The target is a hemerythrin-like domain-containing protein from Zoogloea.

Target sequence: MPRHSATLPSAPAPGRPLRQSCLNMLTGYSRQRLLRLIDSLLTAERPPTRSTLSEMMSEFFEHAIVHFEAEDAWLSEIGYPDASHHSSEHRSLVETFSDVCFLIMESHESPWHAFLDRICIPLYRHLTEEDRKVISFLEARHIA

Starting minibinder: MRIMIPLKPRNKKGNIGLYMRITDNEDGTADIRVLHILWDEEKGGVIVREKIIRNAKEEDLREILREIIKEYQPDLPEEKIEKILKYVL

Modelled complex:
């Protein structure tokens, strides 16, 4: 089934990367994995061990940067007007992640709450709220 | 499996993060996955570059990791480098 480039008023032309990139972004494995990891962490009754936390944070980070890179390229490609602000949140999250990692390495106590408060919750808000704004932009232009 | 958490960014040549993951192989060597997280100033976006060092000998890991950390963050005090190495290794 073909897809059009930036607008979708009718039956699409085949193979248009913009439309497929939109679908991949919203339903992508990395984004969905992040949401599942955050849910698992928010429902946990006990802090994980330092070793387990390190593994979870590494998986979390790997999925986040895959998602961020794909989304940043896509937002630039489609001309999203707030792409710079959206991507600056990606940069801020990456930099904050390093700060939390130093807390883990330097602290005798688990920085579990710092990871939840400074990484998981802001990323969850980013994945749901900022991405929702992108969806609204696409719908207003009849691209979705 | 030994996992390294991202280091504080340096911003040299657009670097905003470094991530390393160590995976043990069955033969006693290890693979080191190094991700450089860059900021593209022209487009305003995150870029990821990957390098993999395969089959590193266990006795070499400490020095390999130290060299990577120093390349990324040359001003990091030796005490902090040693804390990172103790955490990872």
């Amino acid at each position: 089934m073909p897809r059009h480039s930036a607008t979708l008023p009718s039956a699409p032309a085949p193979g248009r990367p913009l439309r497929q990139s939109c679908l991949n972004m919203l339903t992508g494995y990395s984004r969905q994995r992040l949401l599942r990891l955050i849910d698992s962490l928010l429902t946990a009754e006990r802090p994980p061990t330092r070793s387990t936390l390190s593994e979870m944070m590494s998986e979390f980070f790997e999925h986040a940067i895959v998602h961020f890179e794909a989304e940043d390229a896509w937002l630039s490609e489609i001309g999203y007007p707030d792409a710079s602000h959206h991507s600056s949140e990606h940069r801020s999250l990456v930099e904050t992640f390093s700060d939390v990692c130093f807390l883990i390495m330097e602290s005798h106590e688990s920085p579990w709450h710092a990871f939840l408060d400074r990484i998981c919750i802001p990323l969850y808000r980013h994945l749901t709220e900022e991405d929702r704004k992108v969806i609204s932009f696409l719908e207003a232009r009849h691209i979705a | 499996m030994r996992i390294m958490i991202p280091l504080k960014p340096r911003n040299k040549k657009g670097n905003i993060g470094l991530y390393m993951r160590i995976t043990d192989n069955e033969d006693g060597t290890a693979d080191i996955r190094v991700l450089h997280i860059l900021w593209d100033e022209e487009k305003g976006g995150v870029i990821v570059r990957e390098k993999i060092i395969r089959n590193a000998k266990e006795e070499d890991l400490r020095e390999i990791l130290r060299e990577i950390i120093k390349e990324y963050q040359p001003d990091l005090p030796e005490e902090k480098i040693e804390k990172i190495l103790k955490y990872v290794l």

All structures and binding outcomes here are computed predictions, and none has been checked by experiment.

## Mutant 1: Ile84Val

Ile84Val is predicted to be harmless, with no clear gain. In the binder's second helix, valine meets the target's Met105 just as isoleucine does, so this hydrophobic contact seems able to spare a carbon. The starting design remains the running best.

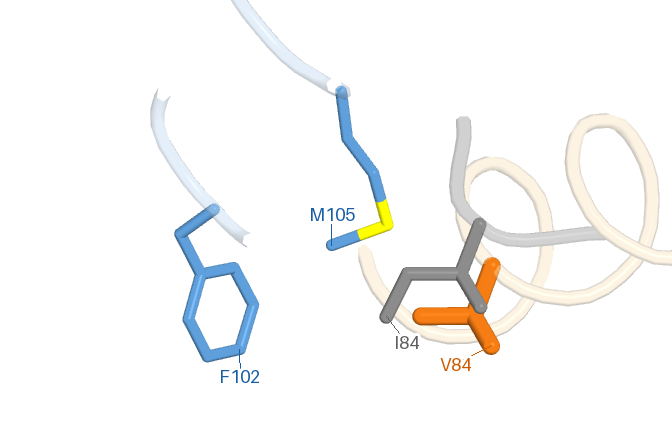
Ile84Val near the target's Phe102 and Met105, with the old side chain gray, the new one orange and target residues blue. These views use one predicted model apiece and draw its polar contacts as dashes; a bond that most other predictions lack is treated as absent in the text.

## Mutant 2: Pro6Ile + Tyr19Ile

Pro6Ile + Tyr19Ile is less likely to bind, by the model, and is dropped. Pro6, on the binder's first strand, normally touches the target's Cys101. Tyr19, on the second, lies against the target's Ser58, Phe61 and Glu62, and hydrogen-bonds to that glutamate. Isoleucine cannot supply this side-chain bond, but the mutant has no reliable placement and either change could be responsible.

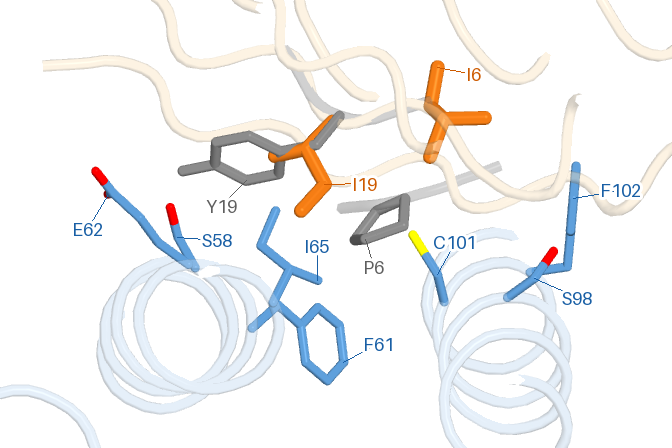
Pro6Ile + Tyr19Ile, with target residues including Phe61, Glu62 and Cys101.

## Mutant 3: Ile37Phe + Ile47His

Ile37Phe + Ile47His is predicted to be very harmful. The binder's Ile37, on the third strand, sits among the target's hydrophobic Phe61, Ile65 and Val94, while Ile47, on the fourth, only grazes the target's Glu69. The model cannot place the mutant with confidence. Crowding by the new phenyl ring is plausible, though this pair alone cannot establish it. Neither change is kept.

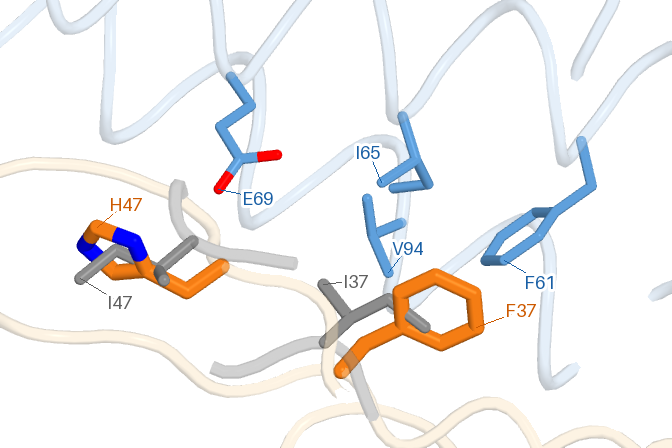
Ile37Phe + Ile47His beside the target's Phe61, Ile65, Glu69 and Val94.

## Mutant 4: Ile3Val + Val46Glu

By the model, Ile3Val + Val46Glu is much less likely to bind. The binder's Ile3, on the first strand, touches the target's Ser54. Val46, on the fourth, rests against the target's Phe68 and His90, its backbone hydrogen-bonded to Asp72. Glutamate would bring negative charge into a greasy contact next to an acid, which may explain why no dependable pose emerges, though Ile3Val could contribute. Both are discarded.

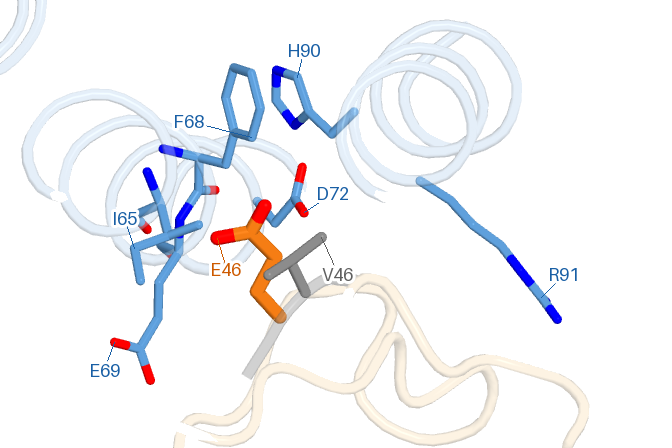
Val46Glu laid onto the earlier design's pose, near the target's Phe68, Asp72 and His90.

## Mutant 5: Ile16Pro + Val46Thr

Ile16Pro + Val46Thr is predicted to do great harm and is set aside. The binder's Ile16, on the second strand, normally contacts the target's Arg91 and Val94. Proline lacks a backbone NH and could disrupt that strand, while threonine would put a hydroxyl where valine meets the target's Phe68. Either could account for the uncertain binding position.

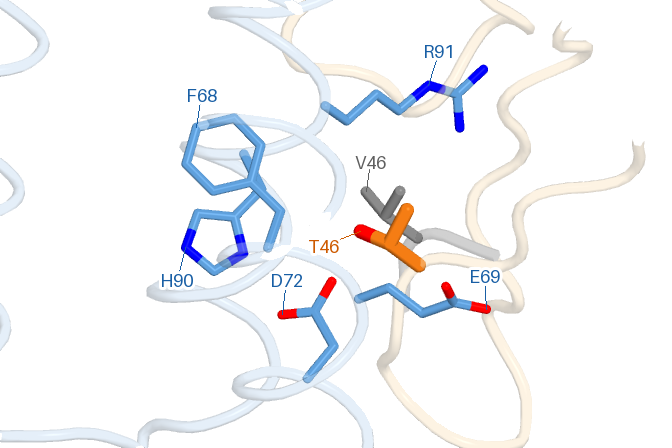
Val46Thr laid onto the earlier design's pose, with the target's Phe68, Asp72 and His90.

## Mutant 6: Asn11Asp

Asn11Asp makes the binder less likely to bind, by the model. This loop residue has no consistent contact to lose, yet the mutant's placement becomes unreliable. Repulsion from the target's nearby Glu95 is possible, but the contacts do not explain the result. Asn11 stays.

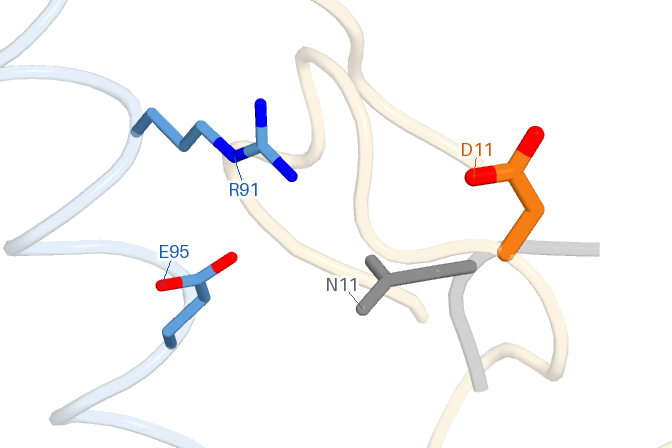
Asn11Asp laid onto the earlier design's pose, near the target's Arg91 and Glu95.

## Mutant 7: Tyr19Arg

Tyr19Arg is predicted to be severely harmful. Arginine could in principle pair with the target's Glu62, but the model finds no convincing arrangement. The binder's Arg21 and Arg33 already form salt bridges to that acid, so another positive charge may add little. Tyrosine is retained, and its advantage is probably that it offers both a ring for the target's Phe61 and a hydrogen bond for Glu62.

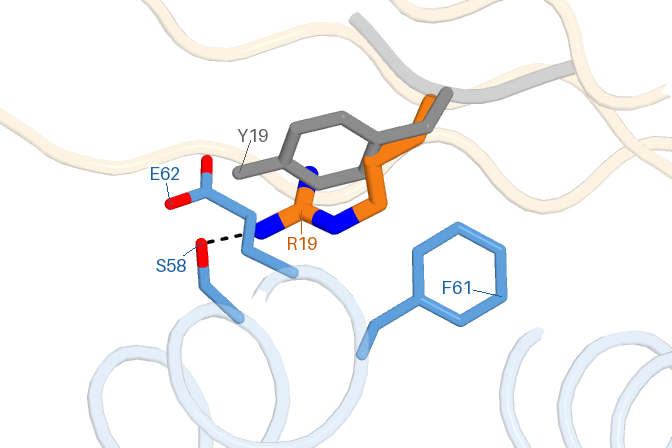
Tyr19Arg beside the target's Ser58, Phe61 and Glu62.

## Mutant 8: Met4Phe + Val46Ile

Met4Phe + Val46Ile is predicted to be helpful and becomes the running best. On the binder's first strand, Phe4 only brushes the target's Ser58, as methionine does. Ile46 preserves valine's contacts with the target's Phe68 and His90 and the backbone bond to Asp72. Elsewhere, the binder's Leu35 loses the target's Ile65, and the binder's Ile37 loses Val94.

A larger hydrophobic side chain may fill the site at 46 better, but the contacts show no obvious source of the gain, and neither change can take sole credit.

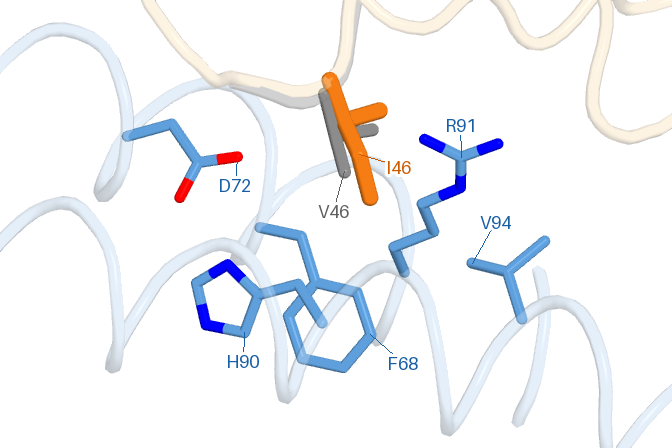
Val46Ile among the target's Phe68, Asp72, His90, Arg91 and Val94.

## Mutant 9: Arg2Phe

With Arg2Phe, the design is far more likely to bind, by the model. Arginine at this first-strand position has no stable partner, whereas phenylalanine settles against the target's Ser54, Met57, Ser58 and Cys101. Its neighbors engage too: the binder's Ile3 reaches the target's Met105, and Phe4 now meets the target's Phe61 and Val94.

The ring appears to anchor the strand on an uncharged patch of the target's helices. This seems to outweigh the contacts lost from the binder's Pro6 to Cys101 and Ile16 to Arg91, and the lost salt bridge from its Lys83 to Glu106. The mutant is the new running best.

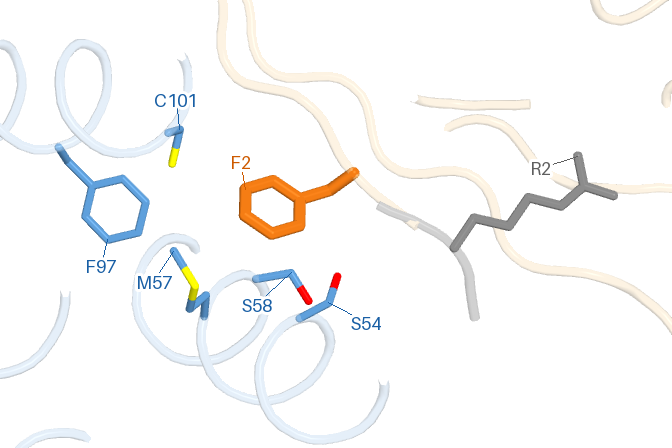
Arg2Phe, with the old binder laid onto the new pose, near the target's Ser54, Met57, Ser58 and Cys101.

## Mutant 10: Phe4Leu

Phe4Leu is predicted to be neutral. The binder's Phe4 now lies among the target's Phe61, Val94, Phe97, Ser98 and Cys101. Leucine gives up Val94 and Cys101 but holds the rest, and the binder's Ile16 regains the target's Arg91. A sizeable nonpolar side chain seems sufficient here, even without a ring. The running best keeps Phe4.

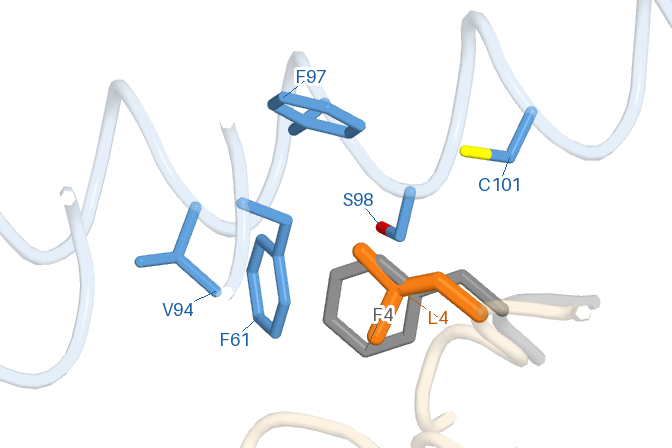
Phe4Leu among the target's Phe61, Val94, Phe97, Ser98 and Cys101.

## Mutant 11: Phe2Tyr

The model predicts Phe2Tyr to be harmful. Tyrosine leaves the target's Met57 and Cys101 and merely skims Ser54, Glu55 and Ser58, suggesting that the patch has no room or partner for a hydroxyl. The binder's Ile3 loses the target's Met105, and its Phe4 loses Val94 and Ser98. New contacts, including a backbone hydrogen bond from the binder's Pro6 to Ser98 and packing of its Leu7 against Phe102, do not compensate. Phe2 stays.

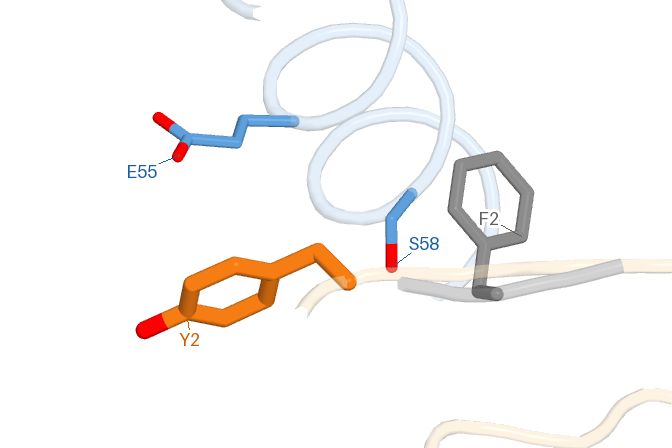
Phe2Tyr, with the old binder laid onto the new pose, beside the target's Glu55 and Ser58.

## Mutant 12: Ile46Ser

Ile46Ser leaves the design much less likely to bind, by the model, and is rejected. In the running best, the binder's Ile46 touches the target's Ile65, Phe68, His90 and Val94, with its backbone bonded to Asp72. Small, polar serine probably leaves that site unfilled, and no trustworthy pose results. This single change supports the suspicion that glutamate and threonine also suit the position poorly.

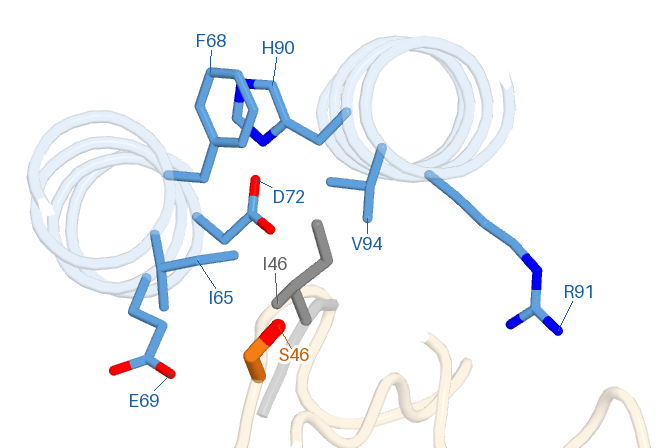
Ile46Ser, with target residues including Ile65, Phe68, His90 and Val94.

## Mutant 13: Phe4Leu + Ile37Lys

Phe4Leu + Ile37Lys is predicted to be strongly harmful. The binder adopts a different pose, with Leu4 against the target's Ser98, Cys101 and Phe102. Lys37 abandons isoleucine's partners, the target's Phe61 and Ile65, and instead touches Met105 and hydrogen-bonds to its backbone, close to the like-charged Arg50.

Since Phe4Leu alone is tolerated, lysine is the likely cause, presumably because its charge is costly to bury in the hydrophobic site. The pair is dropped.

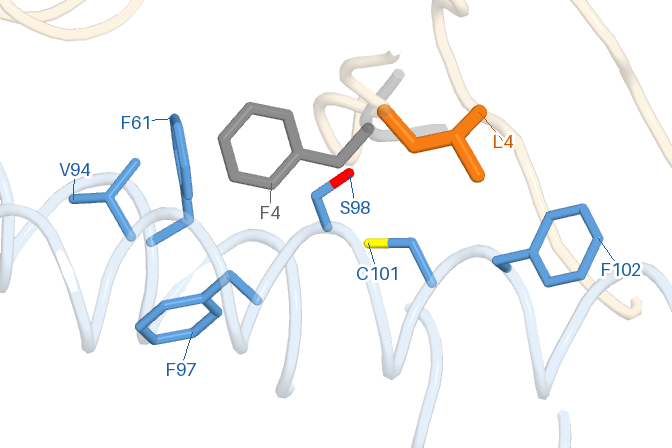
Phe4Leu, with target residues including Phe61, Ser98, Cys101 and Phe102.

## Mutant 14: Tyr19Gln + Trp39Tyr

For Tyr19Gln + Trp39Tyr, the model again makes binding far less likely. The binder's Tyr19 normally engages the target's Phe61 and Glu62, and Trp39, on the third strand, covers the target's Ser87 and Arg91. In the mutant's altered pose, Gln19 has only glancing contact with the target's Phe102 and Met105, while Tyr39 lands on Ser54, Ile104 and Met105. Both original rings may help position the sheet, but their roles cannot be separated here. Neither change is carried forward.

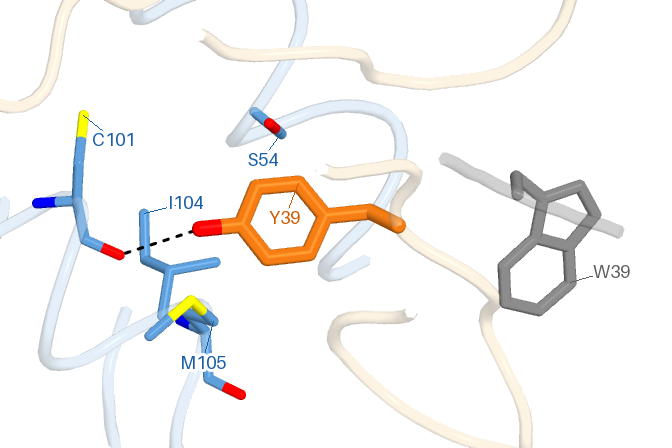
Trp39Tyr, with the old binder laid onto the new pose, near the target's Ser54, Ile104 and Met105.

## Mutant 15: Ile37Phe

Ile37Phe on its own is predicted to be highly harmful. The binder's isoleucine fits against the target's Phe61 and Ile65, whereas the phenylalanine mutant cannot be positioned reliably. Together with the lysine result, this suggests that the site needs a compact shape as well as nonpolar chemistry. The change could also be enough to explain mutant 3. Ile37 remains.

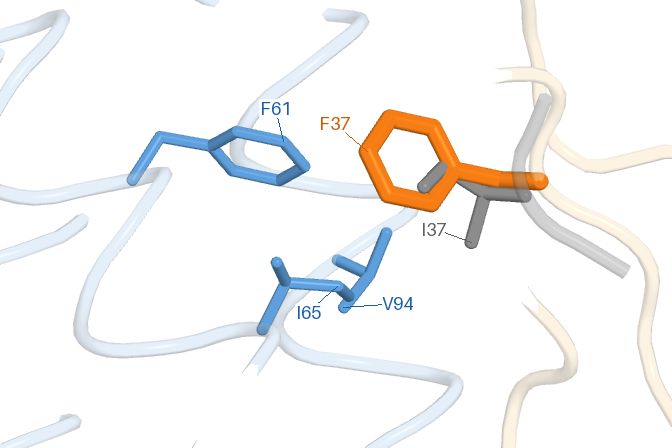
Ile37Phe laid onto the earlier design's pose, beside the target's Phe61, Ile65 and Val94.

## Mutant 16: Ile47Tyr

Ile47Tyr is predicted to be harmless but brings no benefit. Like isoleucine, tyrosine at this fourth-strand position only grazes the target's Glu69, so its extra bulk probably lies outside the interface. The running best is unchanged.

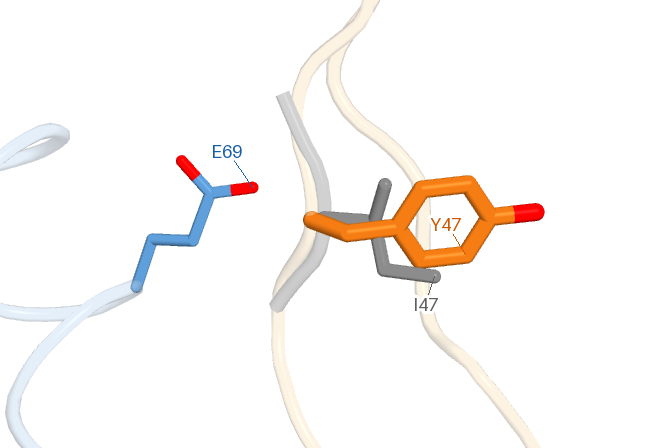
Ile47Tyr near the target's Glu69.

## Mutant 17: Ile47Ser

Ile47Ser is more likely to bind, by the model, and becomes the running best. Serine also makes only marginal contact with the target's Glu69, and the differences appear elsewhere. The binder's Phe2 gains the target's Phe61, and its loop residue Arg10 touches Glu95 and hydrogen-bonds to Ser98. Meanwhile, the binder's Phe4 loses Val94, its Ile37 loses Phe61, and its Ile46 loses Ile65. A small polar residue may let the sheet settle differently, but the local contacts do not explain the gain.

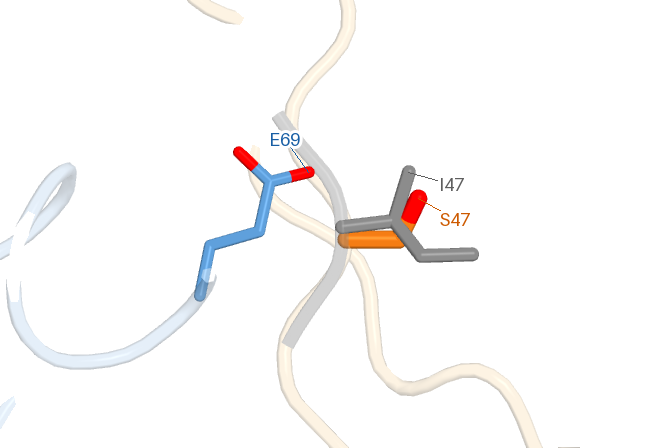
Ile47Ser near the target's Glu69.

## The resulting design

The best design overall carries Arg2Phe + Met4Phe + Val46Ile + Ile47Ser. By the model, it is far more likely to bind than the starting design, and its interface is predicted with confidence.

Final sequence: MFIFIPLKPRNKKGNIGLYMRITDNEDGTADIRVLHILWDEEKGGISVREKIIRNAKEEDLREILREIIKEYQPDLPEEKIEKILKYVL

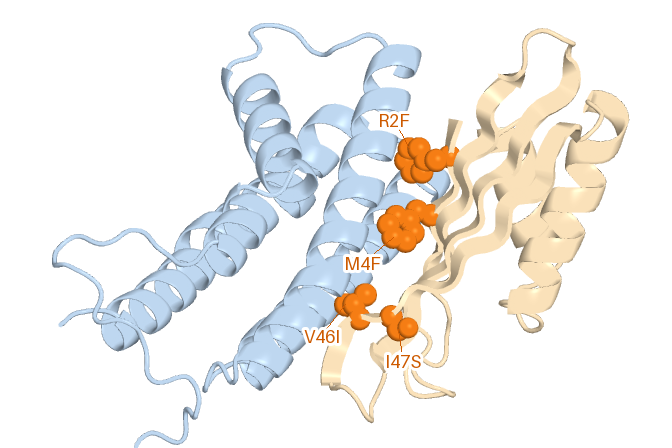
The whole final complex, with the target pale blue, the binder pale orange and side chains that differ from the start as orange spheres.

## What this target wants

The predictions favor a sheet that lays nonpolar side chains across the target's helices. The clearest gain comes from phenylalanine at binder position 2, against the target's Met57, Ser58, Phe61 and Cys101. Position 4 accepts phenylalanine or leucine beside the target's Phe61 and Phe97. Position 37 favors isoleucine near the target's Ile65, and position 46 favors isoleucine or valine against Phe68 and His90.

Around this core, the model favors tyrosine at binder position 19 for the target's Phe61 and Glu62. The binder's Ile16 and Trp39 are sensible to keep, though neither is changed alone. The final design also has salt bridges from binder Arg21 and Arg33 to Glu62, Arg10 to Asp99 and Lys80 to Glu106, plus backbone bonds from positions 46 and 48 to the target's Asp72 and Glu69. These are not tested individually. Binder position 84 tolerates valine, and position 47 does best with serine.

The predictions argue against a ring hydroxyl at binder position 2, aspartate at 11, arginine at 19, a bulky ring or a charge at 37, and polar side chains at 46.